The site on this DUF3107 domain-containing protein from Actinomycetes poses a problem of mixed chemistry. Nonpolar side chains from helices and strands lie among acidic residues, an arginine and exposed backbone. A binder has to cover the greasy parts while replacing the hydrogen bonds that the polar parts would otherwise make with water.

The target sequence: MEINIGVRQAPRELNLDIDITTEELDKLVNAALENGSPLRLSDSSGRSVVVPADAIGYVEVASAHTRRVGFGLVPE

The starting design, a helical minibinder of 86 residues: PNRKDFVTTLRLMSYIYKKAPKAAPYMRRRLGKIIQEVEDPEVKRELIRLHNESERIGNSNLSEKEKRKLYKKVAKKLMKLAKKLQ

Predicted starting complex, target first:
């Protein structure tokens, strides 16, 4: 799963390919924010990333290309 | 496939607005890009409303404590949207 992480006061977002589910990512980010603990992720290449809770700007699932998201909420 | 990913992104944004209000400028920038990419007009309109609400809070002269309360309302609306689309 490809994700983007915006880090406060950093010029560029981090792009990671992580081997966890969206449900696992949801739990990790929520727990980091609730506990004030670092967000710890390992990407598929073996790279480890640690983002302090107070430095998290955003976390986004990069494969969520919103242009392709067709919700049939209102027919066109 | 991408519906689940989009719902997860909205939930993550909700958590951040709720717990990390100093991230709001970064969230607004990301919301702006998401809004441009969303094709569903009802979803796009709701995201625009939330972006504008967040912008008004950020531009206000309110204390950090007061802004935090208002950002929690943005977080609740994001979670409501995520649940609707789930």
């Amino acid at each position: 799963m490809e994700i983007n992480i915006g880090v406060r006061q950093a010029p560029r977002e981090l792009n990671l390919d992580i081997d966890i589910t969206t449900e696992e990512l949801d739990k990790l980010v929520n727990a980091a924010l609730e506990n004030g603990s670092p967000l710890r992720l390992s990407d598929s290449s073996g790279r480890s990333v640690v983002v302090p809770a107070d430095a998290i700007g955003y976390v986004e699932v990069a494969s969520a290309h919103t242009r392709r998201v067709g919700f049939g909420l209102v027919p066109e | 496939p991408n519906r689940k990913d989009f719902v997860t992104t909205l939930r993550l944004m909700s958590y951040i607005y709720k717990k990390a209000p100093k991230a709001a400028p970064y969230m607004r920038r990301r919301l702006g890009k998401i809004i441009q990419e969303v094709e569903d007009p009802e979803v796009k309109r709701e995201l625009i409303r939330l972006h504008n609400e967040s912008e008004r809070i950020g531009n206000s002269n309110l204390s950090e404590k007061e802004k935090r309360k208002l950002y929690k309302k943005v977080a609740k609306k994001l979670m409501k949207l995520a649940k609707k689309l789930q």

The binder meets the site mainly through its first two helices. Each trial mutates the running best, which is initially the starting design, and is compared with it. All structures and effects here come from computational prediction, and none is measured.

## Trial 1: Y15N

Y15N, in the binder's first helix, reduces predicted binding. The tyrosine hydrogen-bonds to target D26 and lies against both D26 and N30. Asparagine touches and hydrogen-bonds to N30 but no longer reaches D26, so the shorter side chain probably covers too little of the target helix. Binder R3 also loses contact with target F71. The starting design stays.

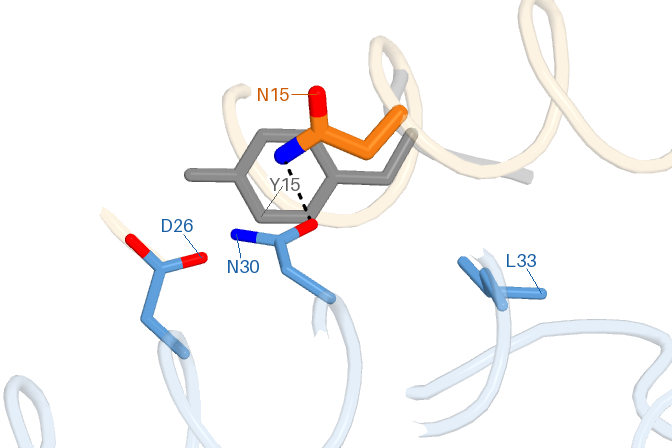
Y15N beside target D26, N30 and L33, with the old side chain gray, the new one orange and target residues blue. Each close-up shows one of several predicted models, with close polar atoms joined by dashes; the description keeps to bonds found in a majority of the models.

## Trial 2: E39L

The loop mutation E39L leaves predicted binding essentially unchanged and is not kept. The glutamate has no stable partner, and leucine only grazes target V74 and P75, apparently burying too little to matter. Binder R3 again leaves target F71, which suggests that this contact is dispensable.

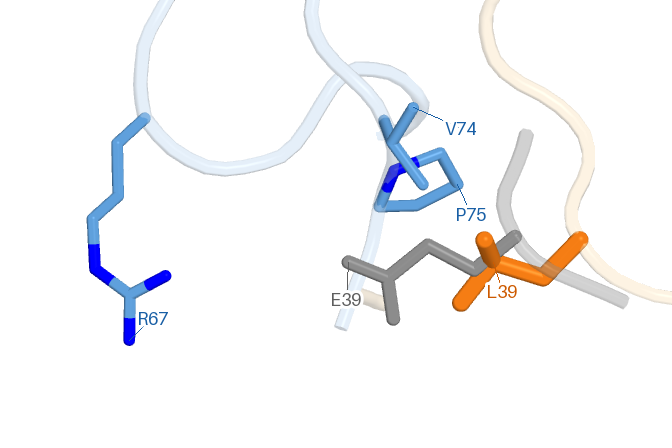
E39L with target R67, V74 and P75.

## Trial 3: I16S and E42S

Together, I16S and E42S are predicted to be very damaging, and both are dropped. In the first helix, I16 rests on target I56 and Y58, whereas serine only brushes L33, G57 and Y58. In the third helix, E42 gives up a marginal touch on target L73. Binder Y26 gains contact with target Y58, and binder R3 loses F71. The lost nonpolar bulk at position 16 is the likelier cause, though the pair does not isolate it.

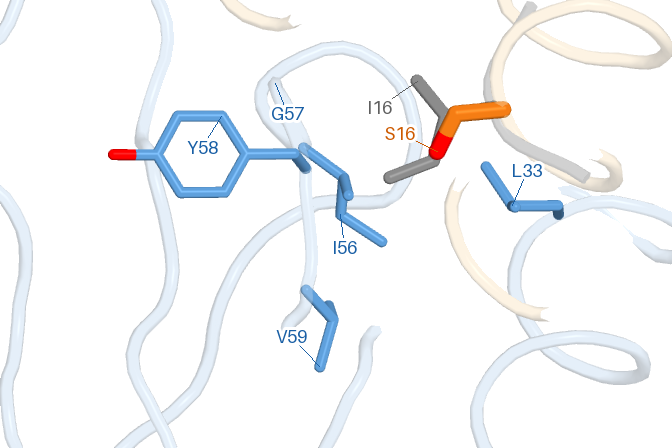
I16S among target L33, I56, G57, Y58 and V59.

## Trial 4: R11K

R11K is expected to reduce affinity sharply and is discarded. From the first helix, the arginine forms a salt bridge with target D26, which lysine hardly reaches. Since the charge is preserved, arginine's extra length and broad, hydrogen-bonding guanidinium group seem to be what matter. Elsewhere, binder E39 picks up target R68, and the contact between binder R3 and target F71 lapses.

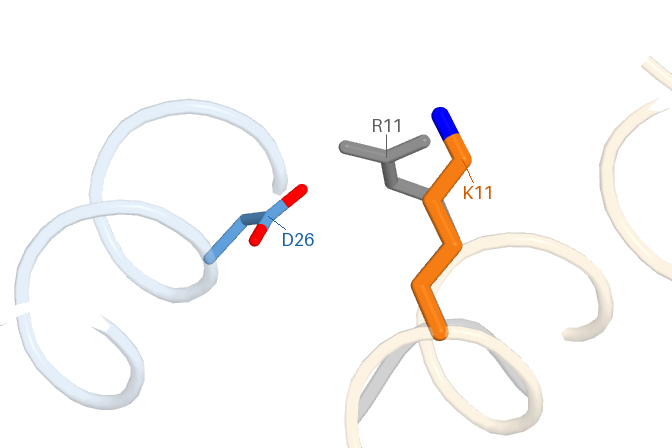
R11K and target D26.

## Trial 5: D5A

With D5A, predicted binding is improved, and this variant becomes the running best. Early in the first helix, the aspartate touches target V61 and A64 and hydrogen-bonds to S63. Alanine keeps only V61, and binder R3 once more leaves target F71. Fewer contacts do not explain a gain. Possibly a carboxylate is costly to strip of water beside a valine, or alanine steadies the helix.

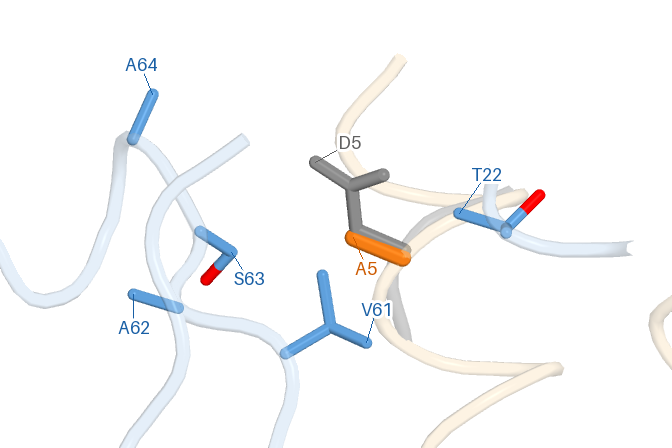
D5A near target T22, V61, A62, S63 and A64.

## Trial 6: A20L and M27N

The pair A20L and M27N is expected to enhance affinity, and both join D5A in the running best. In the loop after the first helix, A20 scarcely meets target L33, while leucine settles against L33, D54 and I56. In the second helix, position 27 trades methionine's contact with target Y58 for a backbone-to-backbone hydrogen bond with G57. Binder K22 loosens its contact with target R8. Extra nonpolar burial and a satisfied backbone group are both plausible benefits, and the credit cannot be divided.

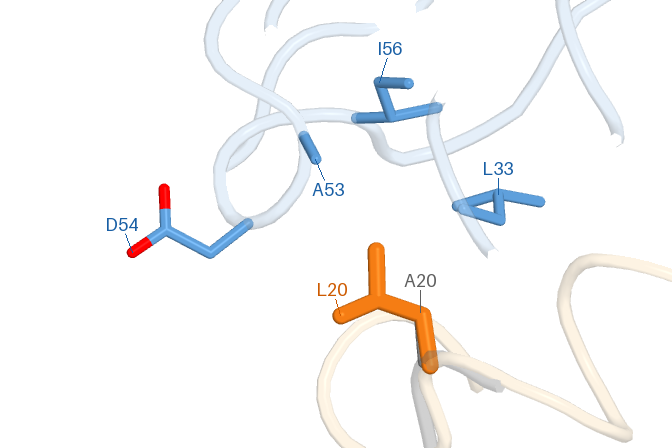
A20L with target L33, A53, D54 and I56.

## Trial 7: T8V and L12D

Predicted binding is far weaker with T8V and L12D, and neither is retained. No reliable bound arrangement emerges, so only the old contacts can guide an explanation. Both positions are in the first helix, T8 against target T22 and V61, and L12 against target L25, V29 and V59. Placing a carboxylate among those aliphatic side chains looks more costly than swapping threonine for the similarly shaped valine, but either could contribute.

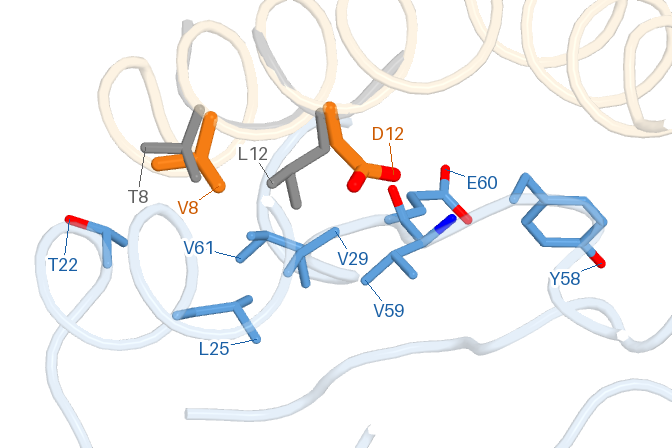
L12D and T8V laid onto the earlier design's pose, with target T22, L25, V29, Y58, V59, E60 and V61.

## Trial 8: Q36E

Q36E is predicted to be tolerated, with no clear gain, so the running best stands. Neither glutamine nor glutamate at this second-helix position holds a contact with the target. The added charge presumably stays in water.

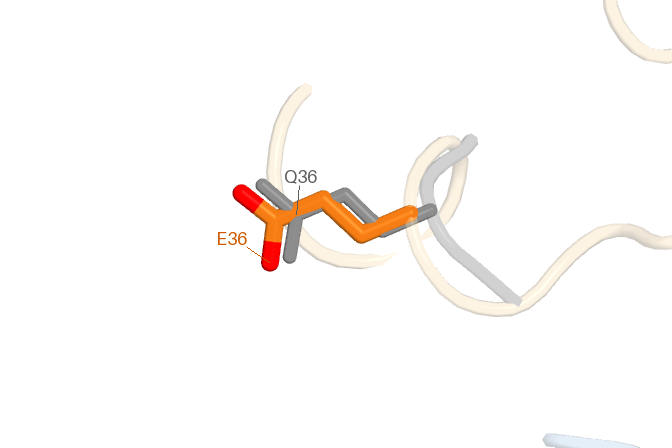
Q36E, with no target residue near enough to draw.

## Trial 9: T8N and L20F

Combining T8N with L20F greatly reduces predicted binding, and the variant is set aside. Its placement on the target is too uncertain for new contacts to be read. Asparagine lacks the branched shape that T8 presents to target T22 and V61. Phenylalanine may be too bulky for the space L20 occupies by target L33, D54 and I56. Either change, or both, could be responsible.

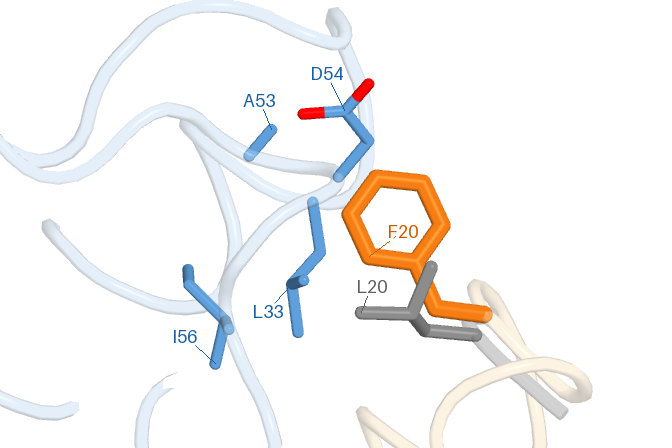
L20F with target L33, A53, D54 and I56.

## Trial 10: T9I and K22D

T9I with K22D is predicted to be severely damaging and is not carried forward. T9, in the first helix, lies against target E60 and hydrogen-bonds to the backbone of V61. Isoleucine merely touches V61, and the binder shifts on the target. In the second helix, position 22 only skims target R8 as either lysine or aspartate. The missing hydrogen bond is the more visible loss, although the charge reversal may also count.

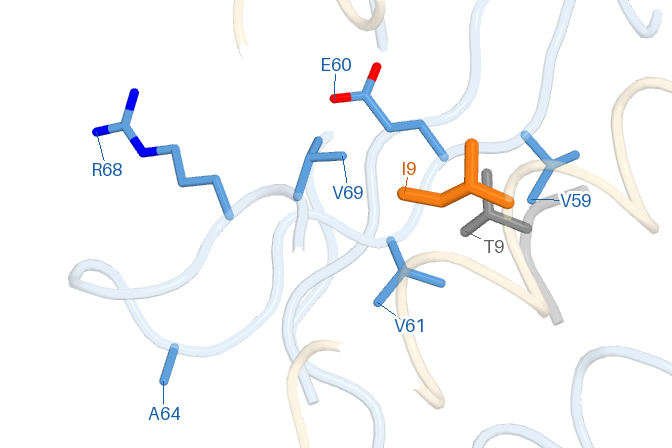
T9I with target V59, E60, V61, A64, R68 and V69.

## Trial 11: L12N and R45K

Predicted binding is weaker for L12N with R45K, so the running best is unchanged. Asparagine at position 12 still touches target V29 and V59 and adds a hydrogen bond to the V59 backbone, but it loses L25. Position 45, in the third helix, has no lasting target contact before or after. This points to L12N, whose new bond probably fails to repay the loss of leucine's nonpolar surface.

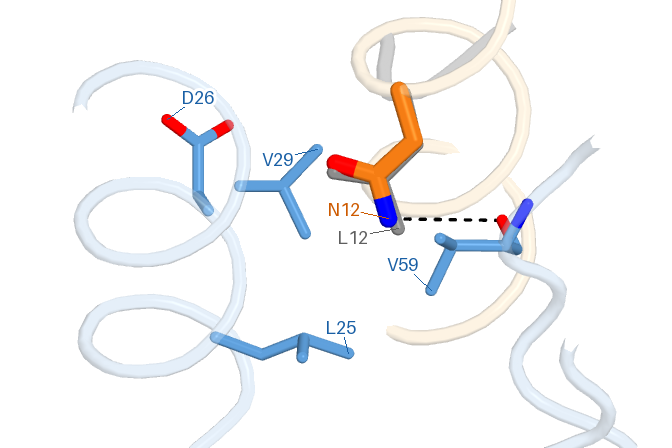
L12N among target L25, D26, V29 and V59.

## Trial 12: V43I

V43I has no appreciable effect on predicted binding and is left out. Neither side chain at this third-helix position engages the target, so the extra carbon has nothing there to cover.

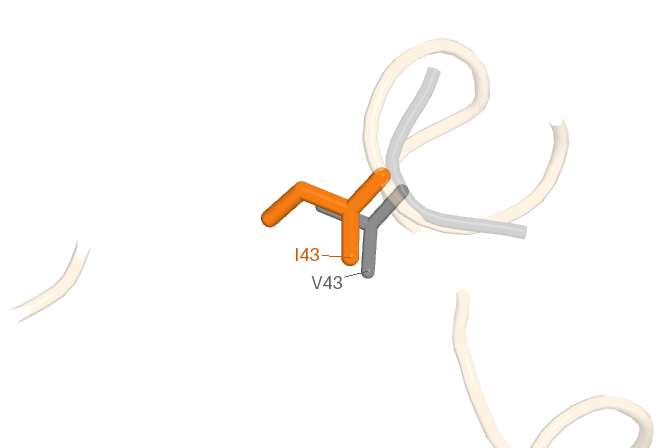
V43I, with no target residue close enough to show.

## Trial 13: F6L

F6L is predicted to be advantageous and enters the running best. This first-helix phenylalanine lies against target F71 in the starting design, but by now it only grazes A64. Leucine makes no persistent target contact at all. The contacts therefore do not account for the gain, and an indirect effect on the binder's helix is only a possibility.

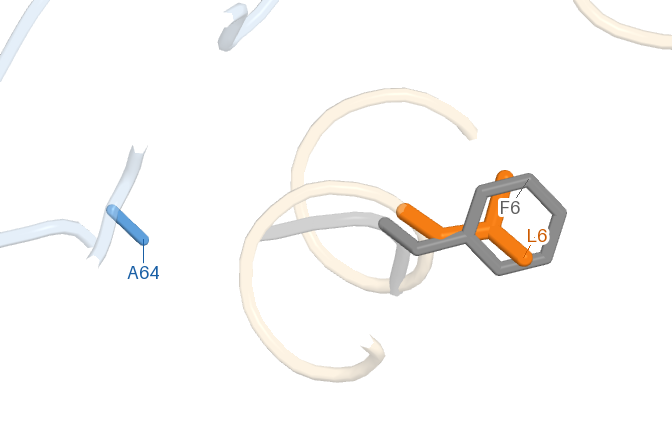
F6L and target A64.

## Trial 14: K22D and A23D

K22D and A23D together are expected to lower affinity substantially, and both are discarded. Position 22 remains marginal to target R8. Its second-helix neighbor A23 sits against target G57, and aspartate keeps that contact while adding a salt bridge to R8. Binder I34 loses its contact with target E60. The salt bridge may not cover the cost of confining a carboxylate against the strand, but K22D cannot be excluded as the cause.

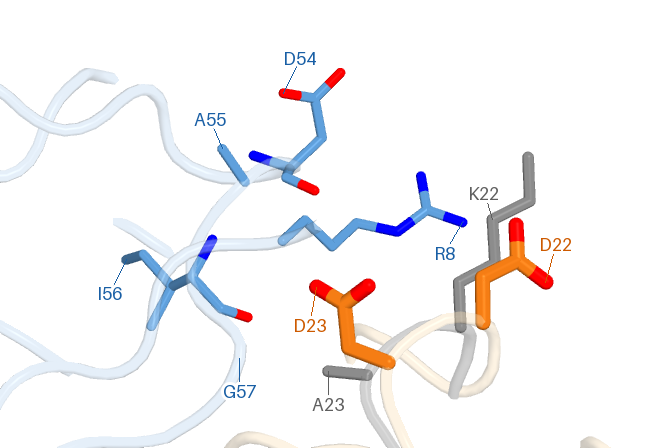
A23D and K22D with target R8, D54, A55, I56 and G57.

## Trial 15: T9I

On its own, T9I makes predicted binding much weaker, and the threonine stays. Isoleucine touches target E60 and V61 but has no hydroxyl to bond with the V61 backbone. Binder K4 also leaves target T22, and binder N27 loses its backbone bond to G57. The threonine's hydrogen bond thus appears to help seat the binder along the strand. T9I could also be enough to explain the loss in trial 10.

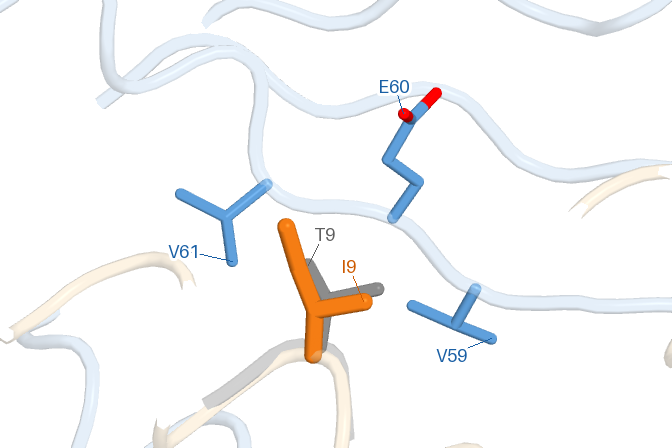
T9I beside target V59, E60 and V61.

## Trial 16: L12K and A23V

With L12K and A23V, predicted binding falls steeply, and neither is adopted. The variant has no dependable modelled position on the target. Lysine would bring a charge to target L25, V29 and V59, and valine could crowd the close approach of A23 to target G57. The effects are not separable, but acidic, neutral polar and basic replacements for L12 have now all appeared in variants that fare worse.

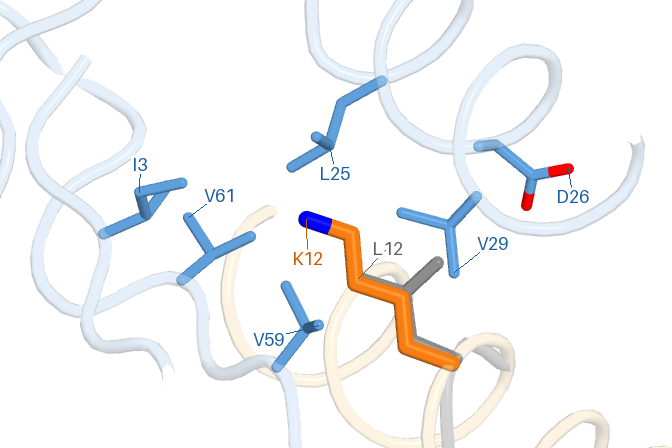
L12K laid onto the earlier design's pose, with target I3, L25, D26, V29, V59 and V61.

## Trial 17: N2S

Predicted binding is about the same with N2S, which is not kept. In the binder's N-terminal loop, the asparagine has no settled partner and serine just brushes target A64, apparently too lightly to register.

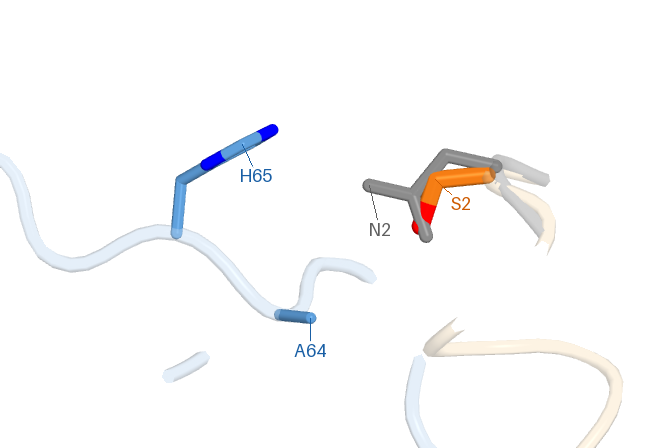
N2S near target A64 and H65.

## Trial 18: I16Y

I16Y is expected to reduce affinity greatly, so the isoleucine remains. Tyrosine keeps target I56, gives up Y58, reaches V29 and L33, and hydrogen-bonds to the backbone of A53. However, binder L20 loses target L33 and I56. Binder N27 exchanges its backbone-to-backbone bond with target G57 for another hydrogen bond to that backbone and a contact with Y58. The large ring seems to win its contacts by displacing its neighbors. Alongside the serine variant, this suggests that position 16 suits a medium-sized nonpolar side chain.

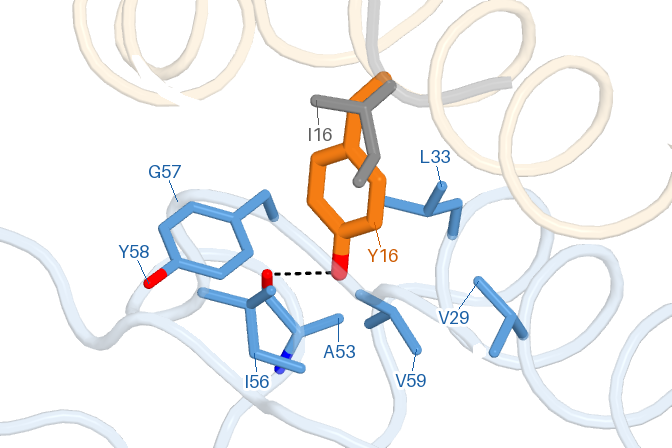
I16Y among target V29, L33, A53, I56, G57, Y58 and V59.

## What the target favors

The best design overall is the one from trial 13, carrying D5A, F6L, A20L and M27N. Its predicted binding is far stronger than that of the starting design, and its interface is modelled with confidence.

The final sequence: PNRKALVTTLRLMSYIYKKLPKAAPYNRRRLGKIIQEVEDPEVKRELIRLHNESERIGNSNLSEKEKRKLYKKVAKKLMKLAKKLQ

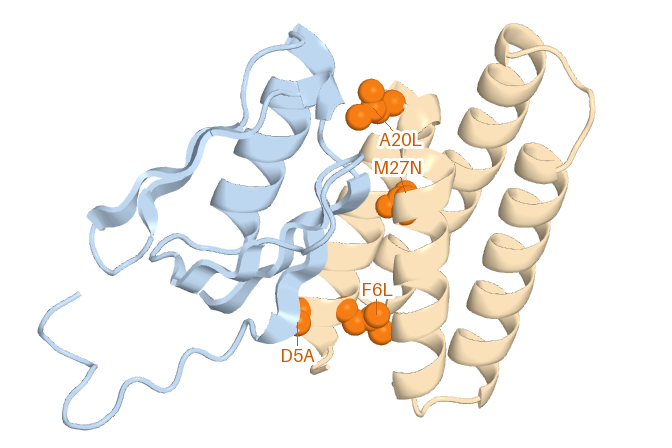
The final complex, with the target pale blue, the binder pale orange and side chains that differ from the start shown as orange spheres.

The predictions favor an aliphatic center of well-matched size: binder L12 on target L25, V29 and V59, I16 on target I56 and Y58, and L20 by target L33 and I56. Small side chains suit the close approaches, with A5 and T8 against target V61 and A23 against target G57. The evidence at positions 8, 12, 20 and 23 comes only from paired mutations.

Around that center, the predictions favor polar groups with the right reach. Single mutations support threonine at position 9 for the target's V61 backbone, and arginine at 11 and tyrosine at 15 for target D26. Binder K19 pairs with target E34, R30 with target E13 and E60, and Y26 with the target's Q9 backbone, though no trial mutates these binder residues.

The changes to avoid, by these predictions, are polar or charged side chains in the nonpolar center, a large ring at position 16, shorter partners for target D26, and removal of the hydroxyl at position 9. A new hydrogen bond or salt bridge does not ensure stronger predicted binding, and mutations at the peripheral positions 2, 36, 39 and 43 make little difference.